# Mutating a minibinder against a Lysinibacillus DUF3168 protein

The target is a DUF3168 domain-containing protein from Lysinibacillus.

Target sequence: MALPFIELQRAVYQRLSNDAALLNLVAGVYDHVTEDTPFPFVYLGEPILNIDQEVKIEEIAEETIAIHVYHNQATSGEYGNKKVYEIIEAIHEALRYKMAIQSYEILQVTPREPRVLDDIDNVQKHGVITYKYKLLKTK

Starting binder: SLEALKRLYEALTKRHELNQEMLAGQRQRLEAKAARVEAAKNSSSDKRGKARGLYNAQRLTVEQSAENVVKLGEKIERVARRLQ

Predicted starting complex, target first:
Amino acid sequence: MALPFIELQRAVYQRLSNDAALLNLVAGVYDHVTEDTPFPFVYLGEPILNIDQEVKIEEIAEETIAIHVYHNQATSGEYGNKKVYEIIEAIHEALRYKMAIQSYEILQVTPREPRVLDDIDNVQKHGVITYKYKLLKTK
Amino acid sequence: SLEALKRLYEALTKRHELNQEMLAGQRQRLEAKAARVEAAKNSSSDKRGKARGLYNAQRLTVEQSAENVVKLGEKIERVARRLQ
Repeated sequence: MALPFIELQRAVYQRLSNDAALLNLVAGVYDHVTEDTPFPFVYLGEPILNIDQEVKIEEIAEETIAIHVYHNQATSGEYGNKKVYEIIEAIHEALRYKMAIQSYEILQVTPREPRVLDDIDNVQKHGVITYKYKLLKTK
Repeated sequence: SLEALKRLYEALTKRHELNQEMLAGQRQRLEAKAARVEAAKNSSSDKRGKARGLYNAQRLTVEQSAENVVKLGEKIERVARRLQ
């Protein structure tokens, strides 16, 4: 049984993993991270199934994808939020145009305000940008 | 129409069940990531930060998913009242 979220998650992963500008800024894009994963990196979080409060059509689905950015200031020598913002901007540009997926039409993409969080040790930066996708099942 | 409302109720109930199942799994993985943060407490700054960062990402996911489950339950209740 294919869930509607798998195709979208895969498409986002593929778009980001193949974006040259982003790959010049990060070591990689991952949906699974280990202790050996090199910084800086992009992590795709688990899908979030939203409700559609404004539409009463069962063929409409909403999925939120949170995209996480991790930068280690100590190993890079680059301090502050600049590197994280550069990576977030590259992510946003890579996802600017709609993706084609097999079972759904993407009706709307809504970005959310990006956030930058510090780690407790003040050495690492954690950025988050979130996208809400509204999807129509095509068959 | 009444038939359209019944179909909406059924669809929302299925989504609610799916969201509850996904949330339960997400909470289990949050617990696992909390354990990894504790296990990394004497590790290098990189490993501690990575463990904490992954925990924070999962926590945000759980928070949003839990909110969505509550909101979906409320919508189901409203639709149920219309069917009466």

All structures and binding changes here are computed predictions, not measurements.

## 1. R15K and E74Q

Q: In the binder, R15 on helix 1 hydrogen-bonds to the backbone of target E58 and I60, while E74 on helix 2 has no steady contact. R15K with E74Q: keep or toss?

A: Either; predicted binding is about the same. K15 trades those bonds for contact with target M1, so they seem dispensable. The starting binder remains the working design.

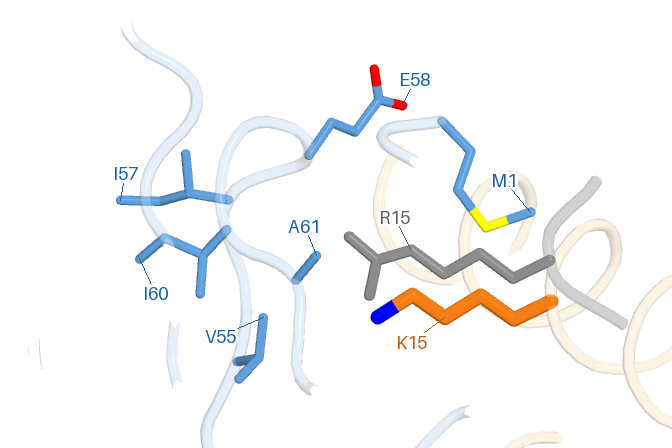
R15K near target M1, E58 and I60, with the old side chain gray, the new one orange and target residues blue. Only one of the repeated predictions is pictured each time, with dashes for its possible hydrogen bonds; the text follows the consensus of the predictions, so the two can differ.

## 2. A11K and G53W

Q: Binder A11 grazes target E58, and the backbone of G53, on helix 2, hydrogen-bonds to target Y70. After A11K and G53W, does the binder bind more or less avidly?

A: Far less avidly, by prediction. K11 bonds to the backbone of target E58, which binder R15 releases, and W53 meets target F39, Y70, I120 and Q124. Despite the added contacts, tryptophan may be too bulky where glycine lets the helix lie close.

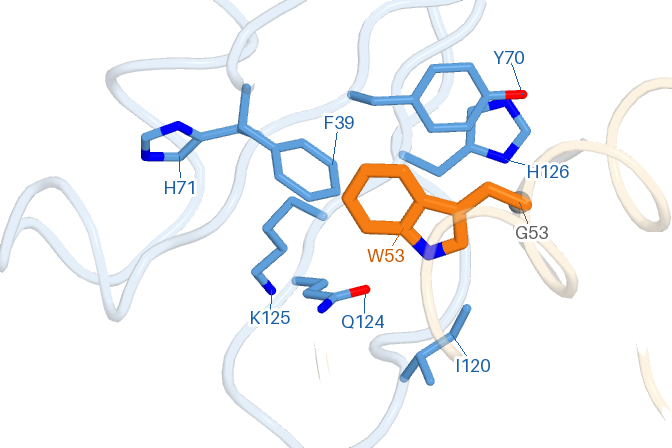
G53W among target F39, Y70, I120 and Q124.

## 3. R15K and L18K

Q: Binder R15 bonds to the target backbone, and L18, a turn away, rests against target L49. What happens to binding with R15K and L18K?

A: It is predicted to rise, and this becomes the working design. K15 forms a salt bridge with target D52, while K18 has no steady partner. Binder N19, Q26 and T61 gain contacts with target N50, L49 and E46, respectively, though binder N68 loses its bond to N50. Since R15K brings no gain in variant 1, L18K or the pairing probably helps the binder settle along this loop.

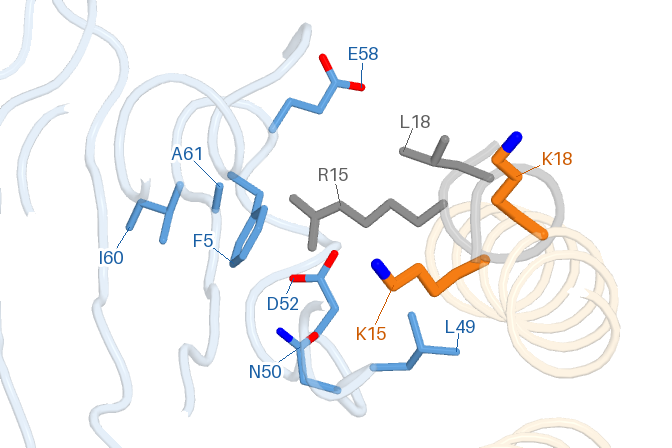
R15K and L18K near target L49, N50 and D52.

## 4. L60E and T61I

Q: On helix 2, L60 skims target R115, L117, H126 and V128, and T61 lies against target E46 and I48. Good or bad for binding: L60E with T61I?

A: Bad, in the model. E60 forms a salt bridge with target R115 and I61 keeps threonine's partners, but binder D46 and A57 lose target F39 and Y43. The bridge may not repay the cost of placing a charge beside hydrophobic residues.

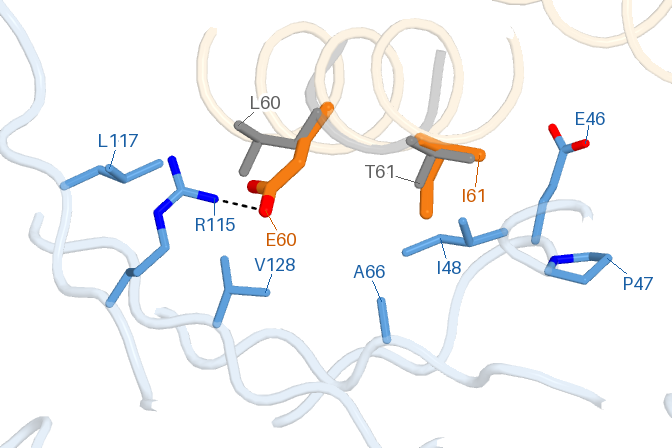
L60E and T61I near target E46, I48, R115 and L117.

## 5. E17A and S45N

Q: Binder E17 has no steady contact, and S45 brushes target V123. If we introduce E17A and S45N, should we expect improvement?

A: No, expect no meaningful change. A17 stays out of contact and N45 still only brushes target V123, suggesting that both positions are peripheral.

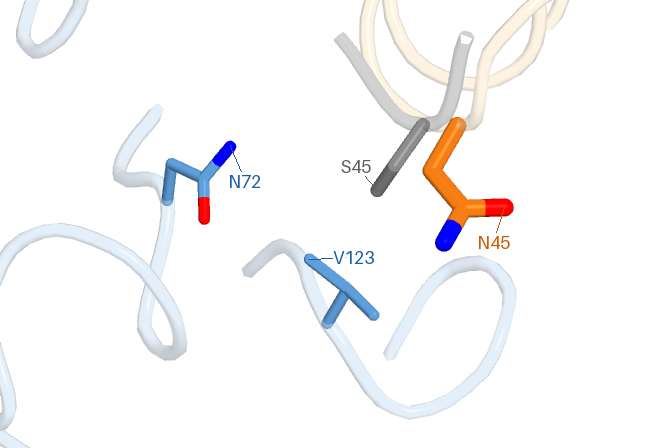
S45N near target N72 and V123.

## 6. L54M and L72F

Q: On helix 2, L54 sits against target V33 and Y43, and L72 just reaches target I51. Should I prioritize L54M with L72F?

A: No particular reason; modelled binding holds level. M54 adds target F41 and Y70, and F72 meets target I51 more fully. Binder N19 loses target L49 and N50, however, which may cancel any benefit.

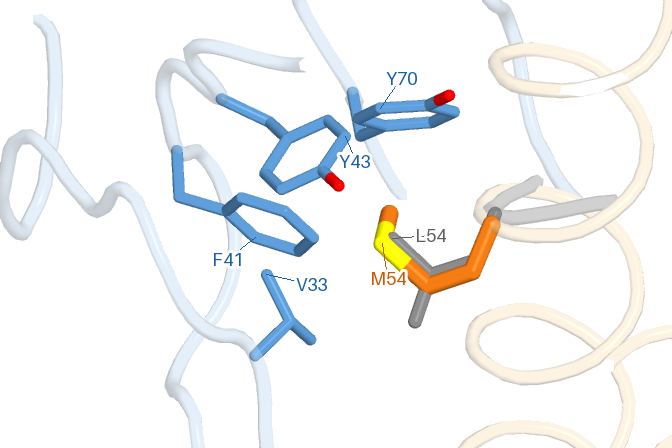
L54M among target V33, F41, Y43 and Y70.

## 7. R7K and Q64Y

Q: Binder R7 has no lasting contact, and Q64, on helix 2, leans on target I48. R7K with Q64Y: keep or toss?

A: Either; predicted binding is essentially unaffected, so the working design stands. K7 stays free, while Y64 keeps target I48 and hydrogen-bonds to target R115. Position 64 apparently has room for a ring.

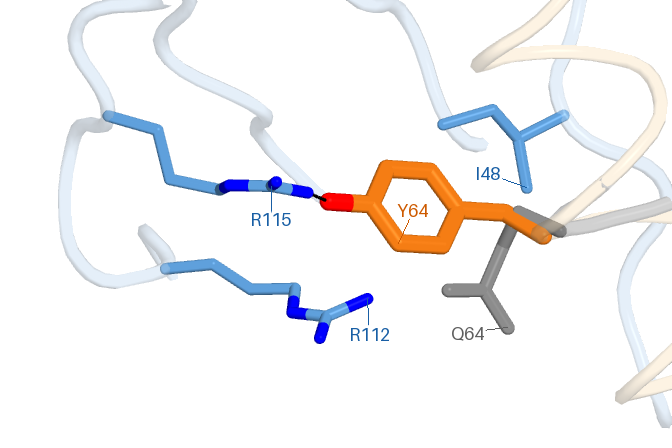
Q64Y near target I48, R112 and R115.

## 8. K47I and Q58F

Q: On helix 2, K47 forms a salt bridge with target E35, and Q58 hydrogen-bonds to target E46. After K47I and Q58F, does the binder bind more or less avidly?

A: Less avidly, the prediction suggests. Both new side chains touch the same glutamates without bonding to them, and binder R29 and T61 no longer nestle against target E46. Hydrophobic groups are probably poor replacements for an acid's polar partners.

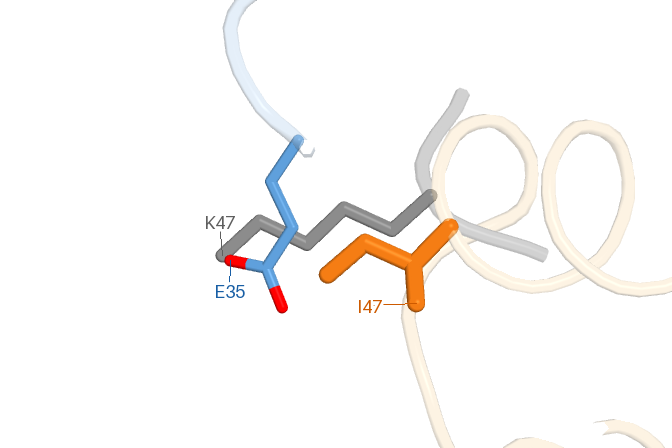
K47I beside target E35.

## 9. Q26V and N68M

Q: Binder Q26 and N68 hydrogen-bond to the target backbone at P47 and L49, and touch target L49 and I51, respectively. What happens to binding with Q26V and N68M?

A: It is expected to go down. V26 only grazes target E46, M68 lies against target I48 and N50, and binder N19 releases the loop. Binder K15 and M22 gain contacts, but these seemingly cannot replace the lost backbone bonds, which neither new side chain can make.

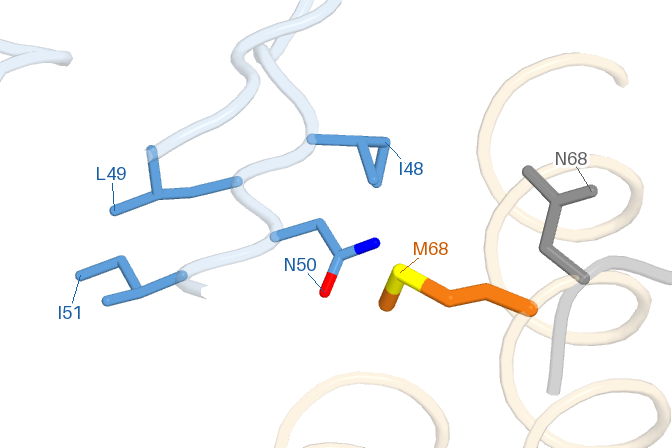
N68M along target I48, L49, N50 and I51.

## 10. K15R and K50E

Q: Binder K15 pairs with target D52. Binder K50 hydrogen-bonds to the backbone of target E35 and T37 and touches target F39. Good or bad for binding: K15R with K50E?

A: Bad, as computed. R15 loses the salt bridge. E50 bonds to target T37 and touches target V33, but gives up target E35 and F39. A negative charge probably suits this acidic loop poorly, though either mutation could be responsible.

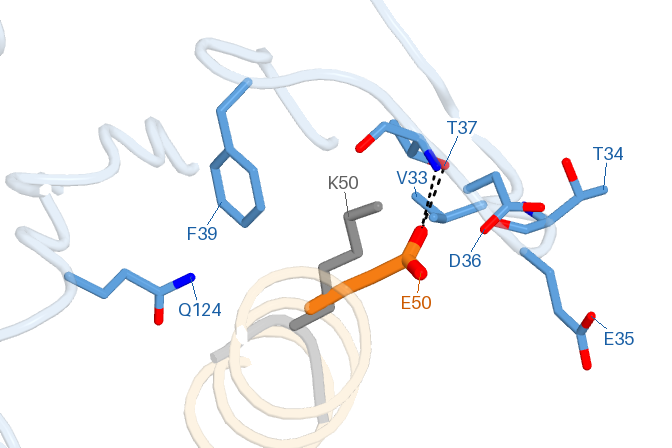
K50E near target V33, E35, T37 and F39.

## 11. L23F and G49E

Q: On helix 1, L23 brushes target L49; on helix 2, the backbone of G49 bonds to target Q124. Should we expect L23F with G49E to improve the binder?

A: No, expect a decline. F23 settles against target L49, while E49 touches target Q124 and approaches target D121. Repulsion between the acids is a plausible cause, though F23 may contribute.

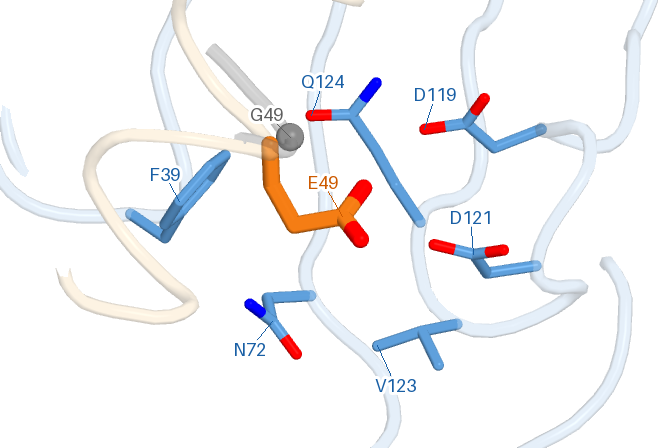
G49E near target D121 and Q124.

## 12. K47A and L72Q

Q: Binder K47 pairs with target E35, and L72 lightly touches target I51. Should I prioritize K47A with L72Q?

A: No particular reason; predicted binding hardly moves. A47 touches target E35 without a salt bridge, and Q72 still grazes target I51. That bridge looks optional, which points toward Q58F as the likelier problem in variant 8.

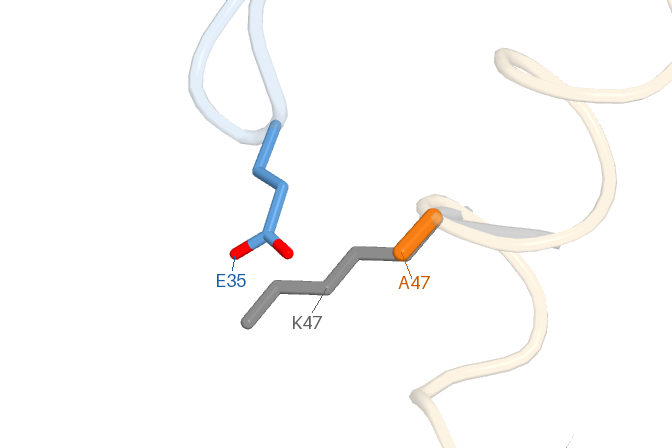
K47A beside target E35.

## 13. R7E and L60V

Q: Binder R7 has no steady partner, and L60 skims the patch around target L117 and V128. R7E with L60V: keep or toss?

A: Toss; modelled binding worsens. E7 stays free, and V60 touches target H68 instead. Binder M22, E63 and Q64 gain contacts, while K15 and N19 lose some. Valine may be too short for the patch, although the charge reversal could also matter.

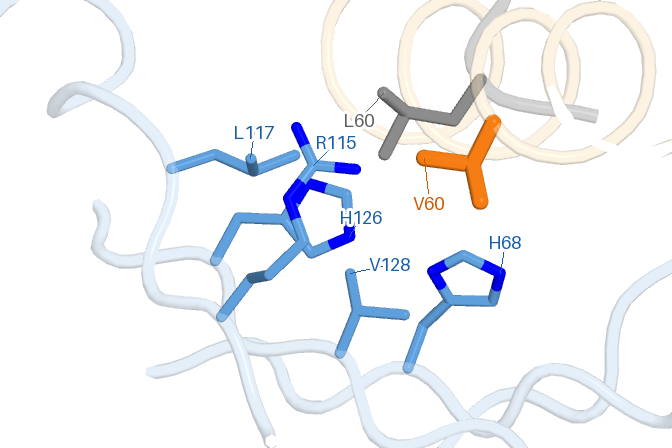
L60V near target H68, L117 and V128.

## 14. R52H and K75Q

Q: On helix 2, R52 forms a salt bridge with target D119 and touches target I120, while K75 grazes target Q53. After R52H and K75Q, is binding more or less avid?

A: Apparently neither, by prediction. H52 keeps target I120 but loses the bridge, and Q75 has no steady contact. A new bridge from binder R48 to target D121 may compensate.

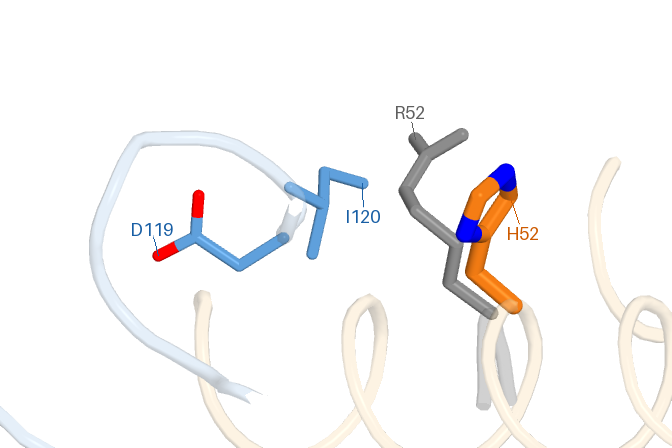
R52H beside target D119 and I120.

## 15. R29N and G53S

Q: On helix 1, R29 forms a salt bridge with target E46, and the backbone of binder G53 bonds to target Y70. What happens to binding with R29N and G53S?

A: It likely falls, according to the model. N29 makes only a hydrogen bond to target E46. S53 keeps the backbone bond and adds one to target Q124, while binder D46 loses target F39. The missing charge, crowding at position 53, or both may explain the decline.

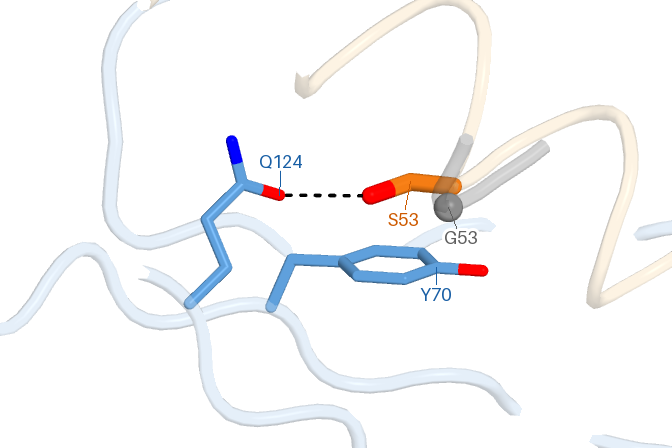
G53S beside target Y70 and Q124.

## 16. L23F and Q58T

Q: Binder L23 just reaches target L49, and Q58 hydrogen-bonds to target E46. Good or bad for binding: L23F with Q58T?

A: Bad, the model predicts. F23 again rests on target L49, and T58 scarcely reaches target E46. Both replacements of Q58 lose its hydrogen bond and accompany declines, suggesting that it matters. Yet both L23F variants also decline, so the cause stays ambiguous.

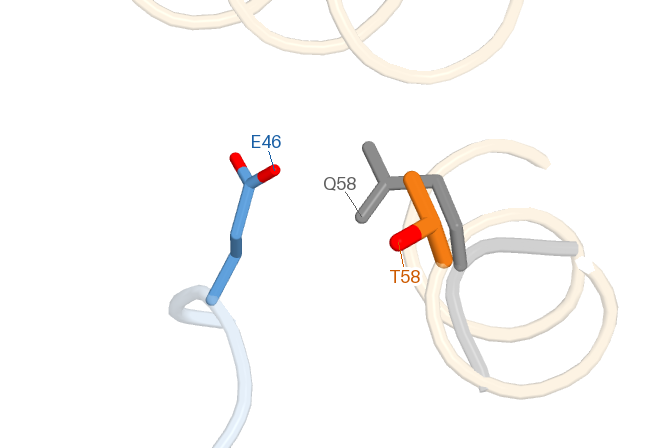
Q58T beside target E46.

## 17. L60F and E74Q

Q: Binder L60 lightly touches target R115, L117, H126 and V128, and E74 has no steady contact. If we introduce L60F and E74Q, should we expect improvement?

A: Yes, improvement is expected, and both mutations join the working design. F60 presses against target L117 and V128, although binder D46 loses target F39. The ring probably fills hydrophobic space that leucine only approaches. Q74 has no steady contact and also appears in the neutral variant 1, so L60F is the likelier cause, though it is never tested alone.

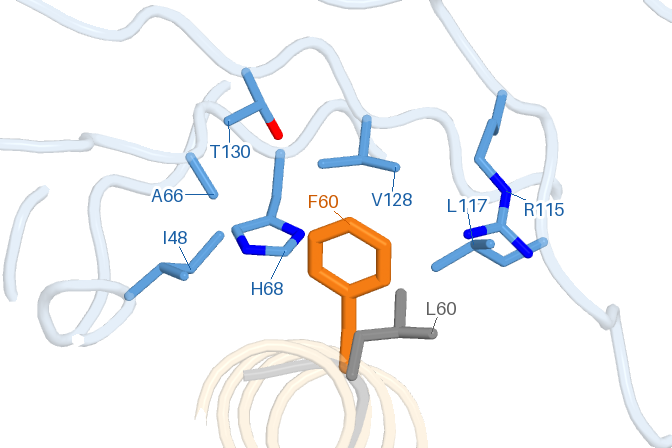
L60F near target L117, V128 and T130.

## 18. K50R and S65M

Q: Binder K50 bonds to the backbone of target E35 and T37, and S65, on helix 2, touches target L49 and bonds to its backbone. Should I prioritize K50R with S65M?

A: No, deprioritize it; predicted binding falls sharply. R50 keeps lysine's contacts and adds target D36. M65 loses serine's bond and shifts to target I48, while binder N19 and Q26 lose their bonds to the target backbone. Methionine's bulk may pry this loop away, though arginine's part cannot be separated out.

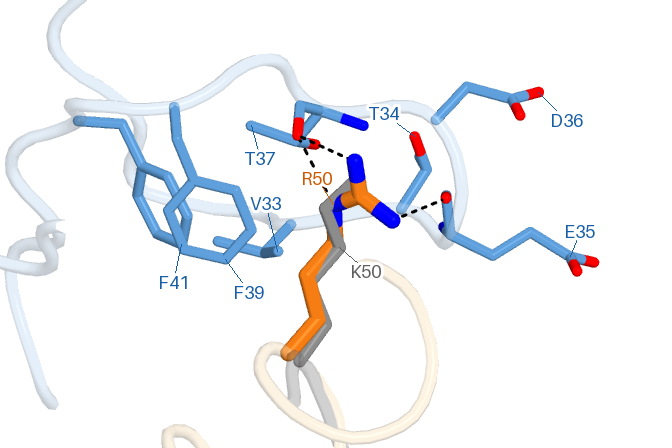
K50R near target E35, D36, T37 and F39.

## 19. A57V and Q64I

Q: On helix 2, A57 nestles against target strand residues Y43 and H68, and Q64 leans on target I48. A57V with Q64I: keep or toss?

A: Toss; predicted binding is far worse. The model cannot place the binder reliably, so no contacts explain the result. Since position 64 tolerates tyrosine, crowding by V57 is a reasonable guess. Both new residues are also β-branched, which tends to destabilize helices.

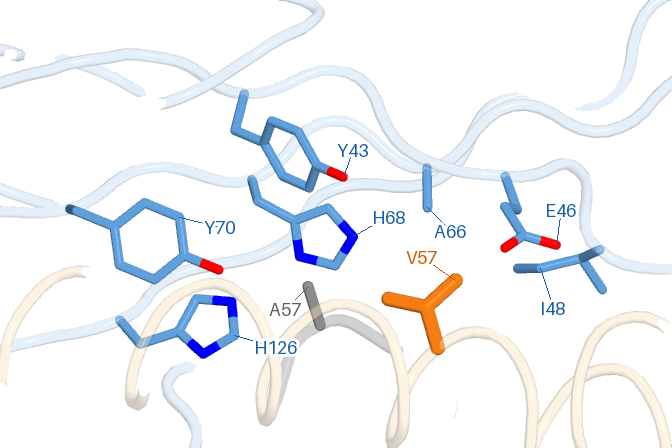
A57V laid onto the working design's pose, near target Y43, H68 and Y70.

## What this target wants from a binder

The best design is variant 17, which carries R15K, L18K, L60F and E74Q and is predicted to bind far better than the start.

Final binder: SLEALKRLYEALTKKHEKNQEMLAGQRQRLEAKAARVEAAKNSSSDKRGKARGLYNAQRFTVEQSAENVVKLGQKIERVARRLQ

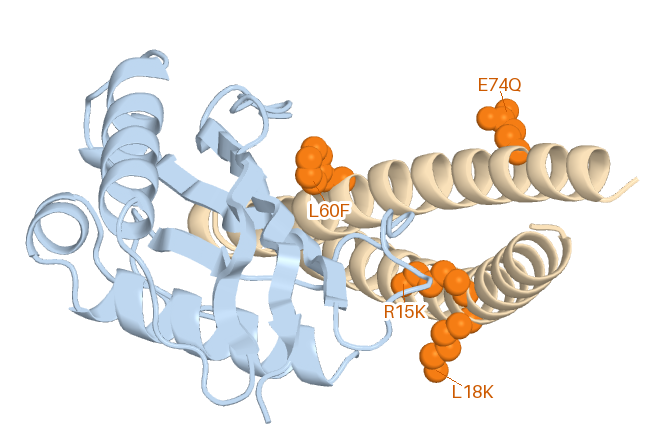
The whole final complex, with the target pale blue, the binder pale orange and side chains that differ from the start as orange spheres.

Because the mutations come in pairs, each position's preference is an inference. The predictions favor a helix 2 that lies close to the target's strands, with small residues at binder G53 and A57, leucine or methionine at 54, and an aromatic ring at 60 to reach target L117 and V128.

Along the target loop from E46 to D52, they favor polar partners. Binder N19, Q26, S65 and N68 hydrogen-bond to its backbone, and R29 and Q58 hold target E46. Binder K15, in the company of K18, pairs with target D52. Elsewhere, lysine at binder position 50 suits the backbone of target E35 and T37. Binder positions 17, 45, 52, 72 and 75 tolerate the replacements tried.

The predictions argue against bulk at binder positions 53, 57 and 65, acids at 49, 50 and 60, and hydrophobic replacements for the residues that bond to the E46 to D52 loop of the target. Added contacts appear to help only when that polar network survives.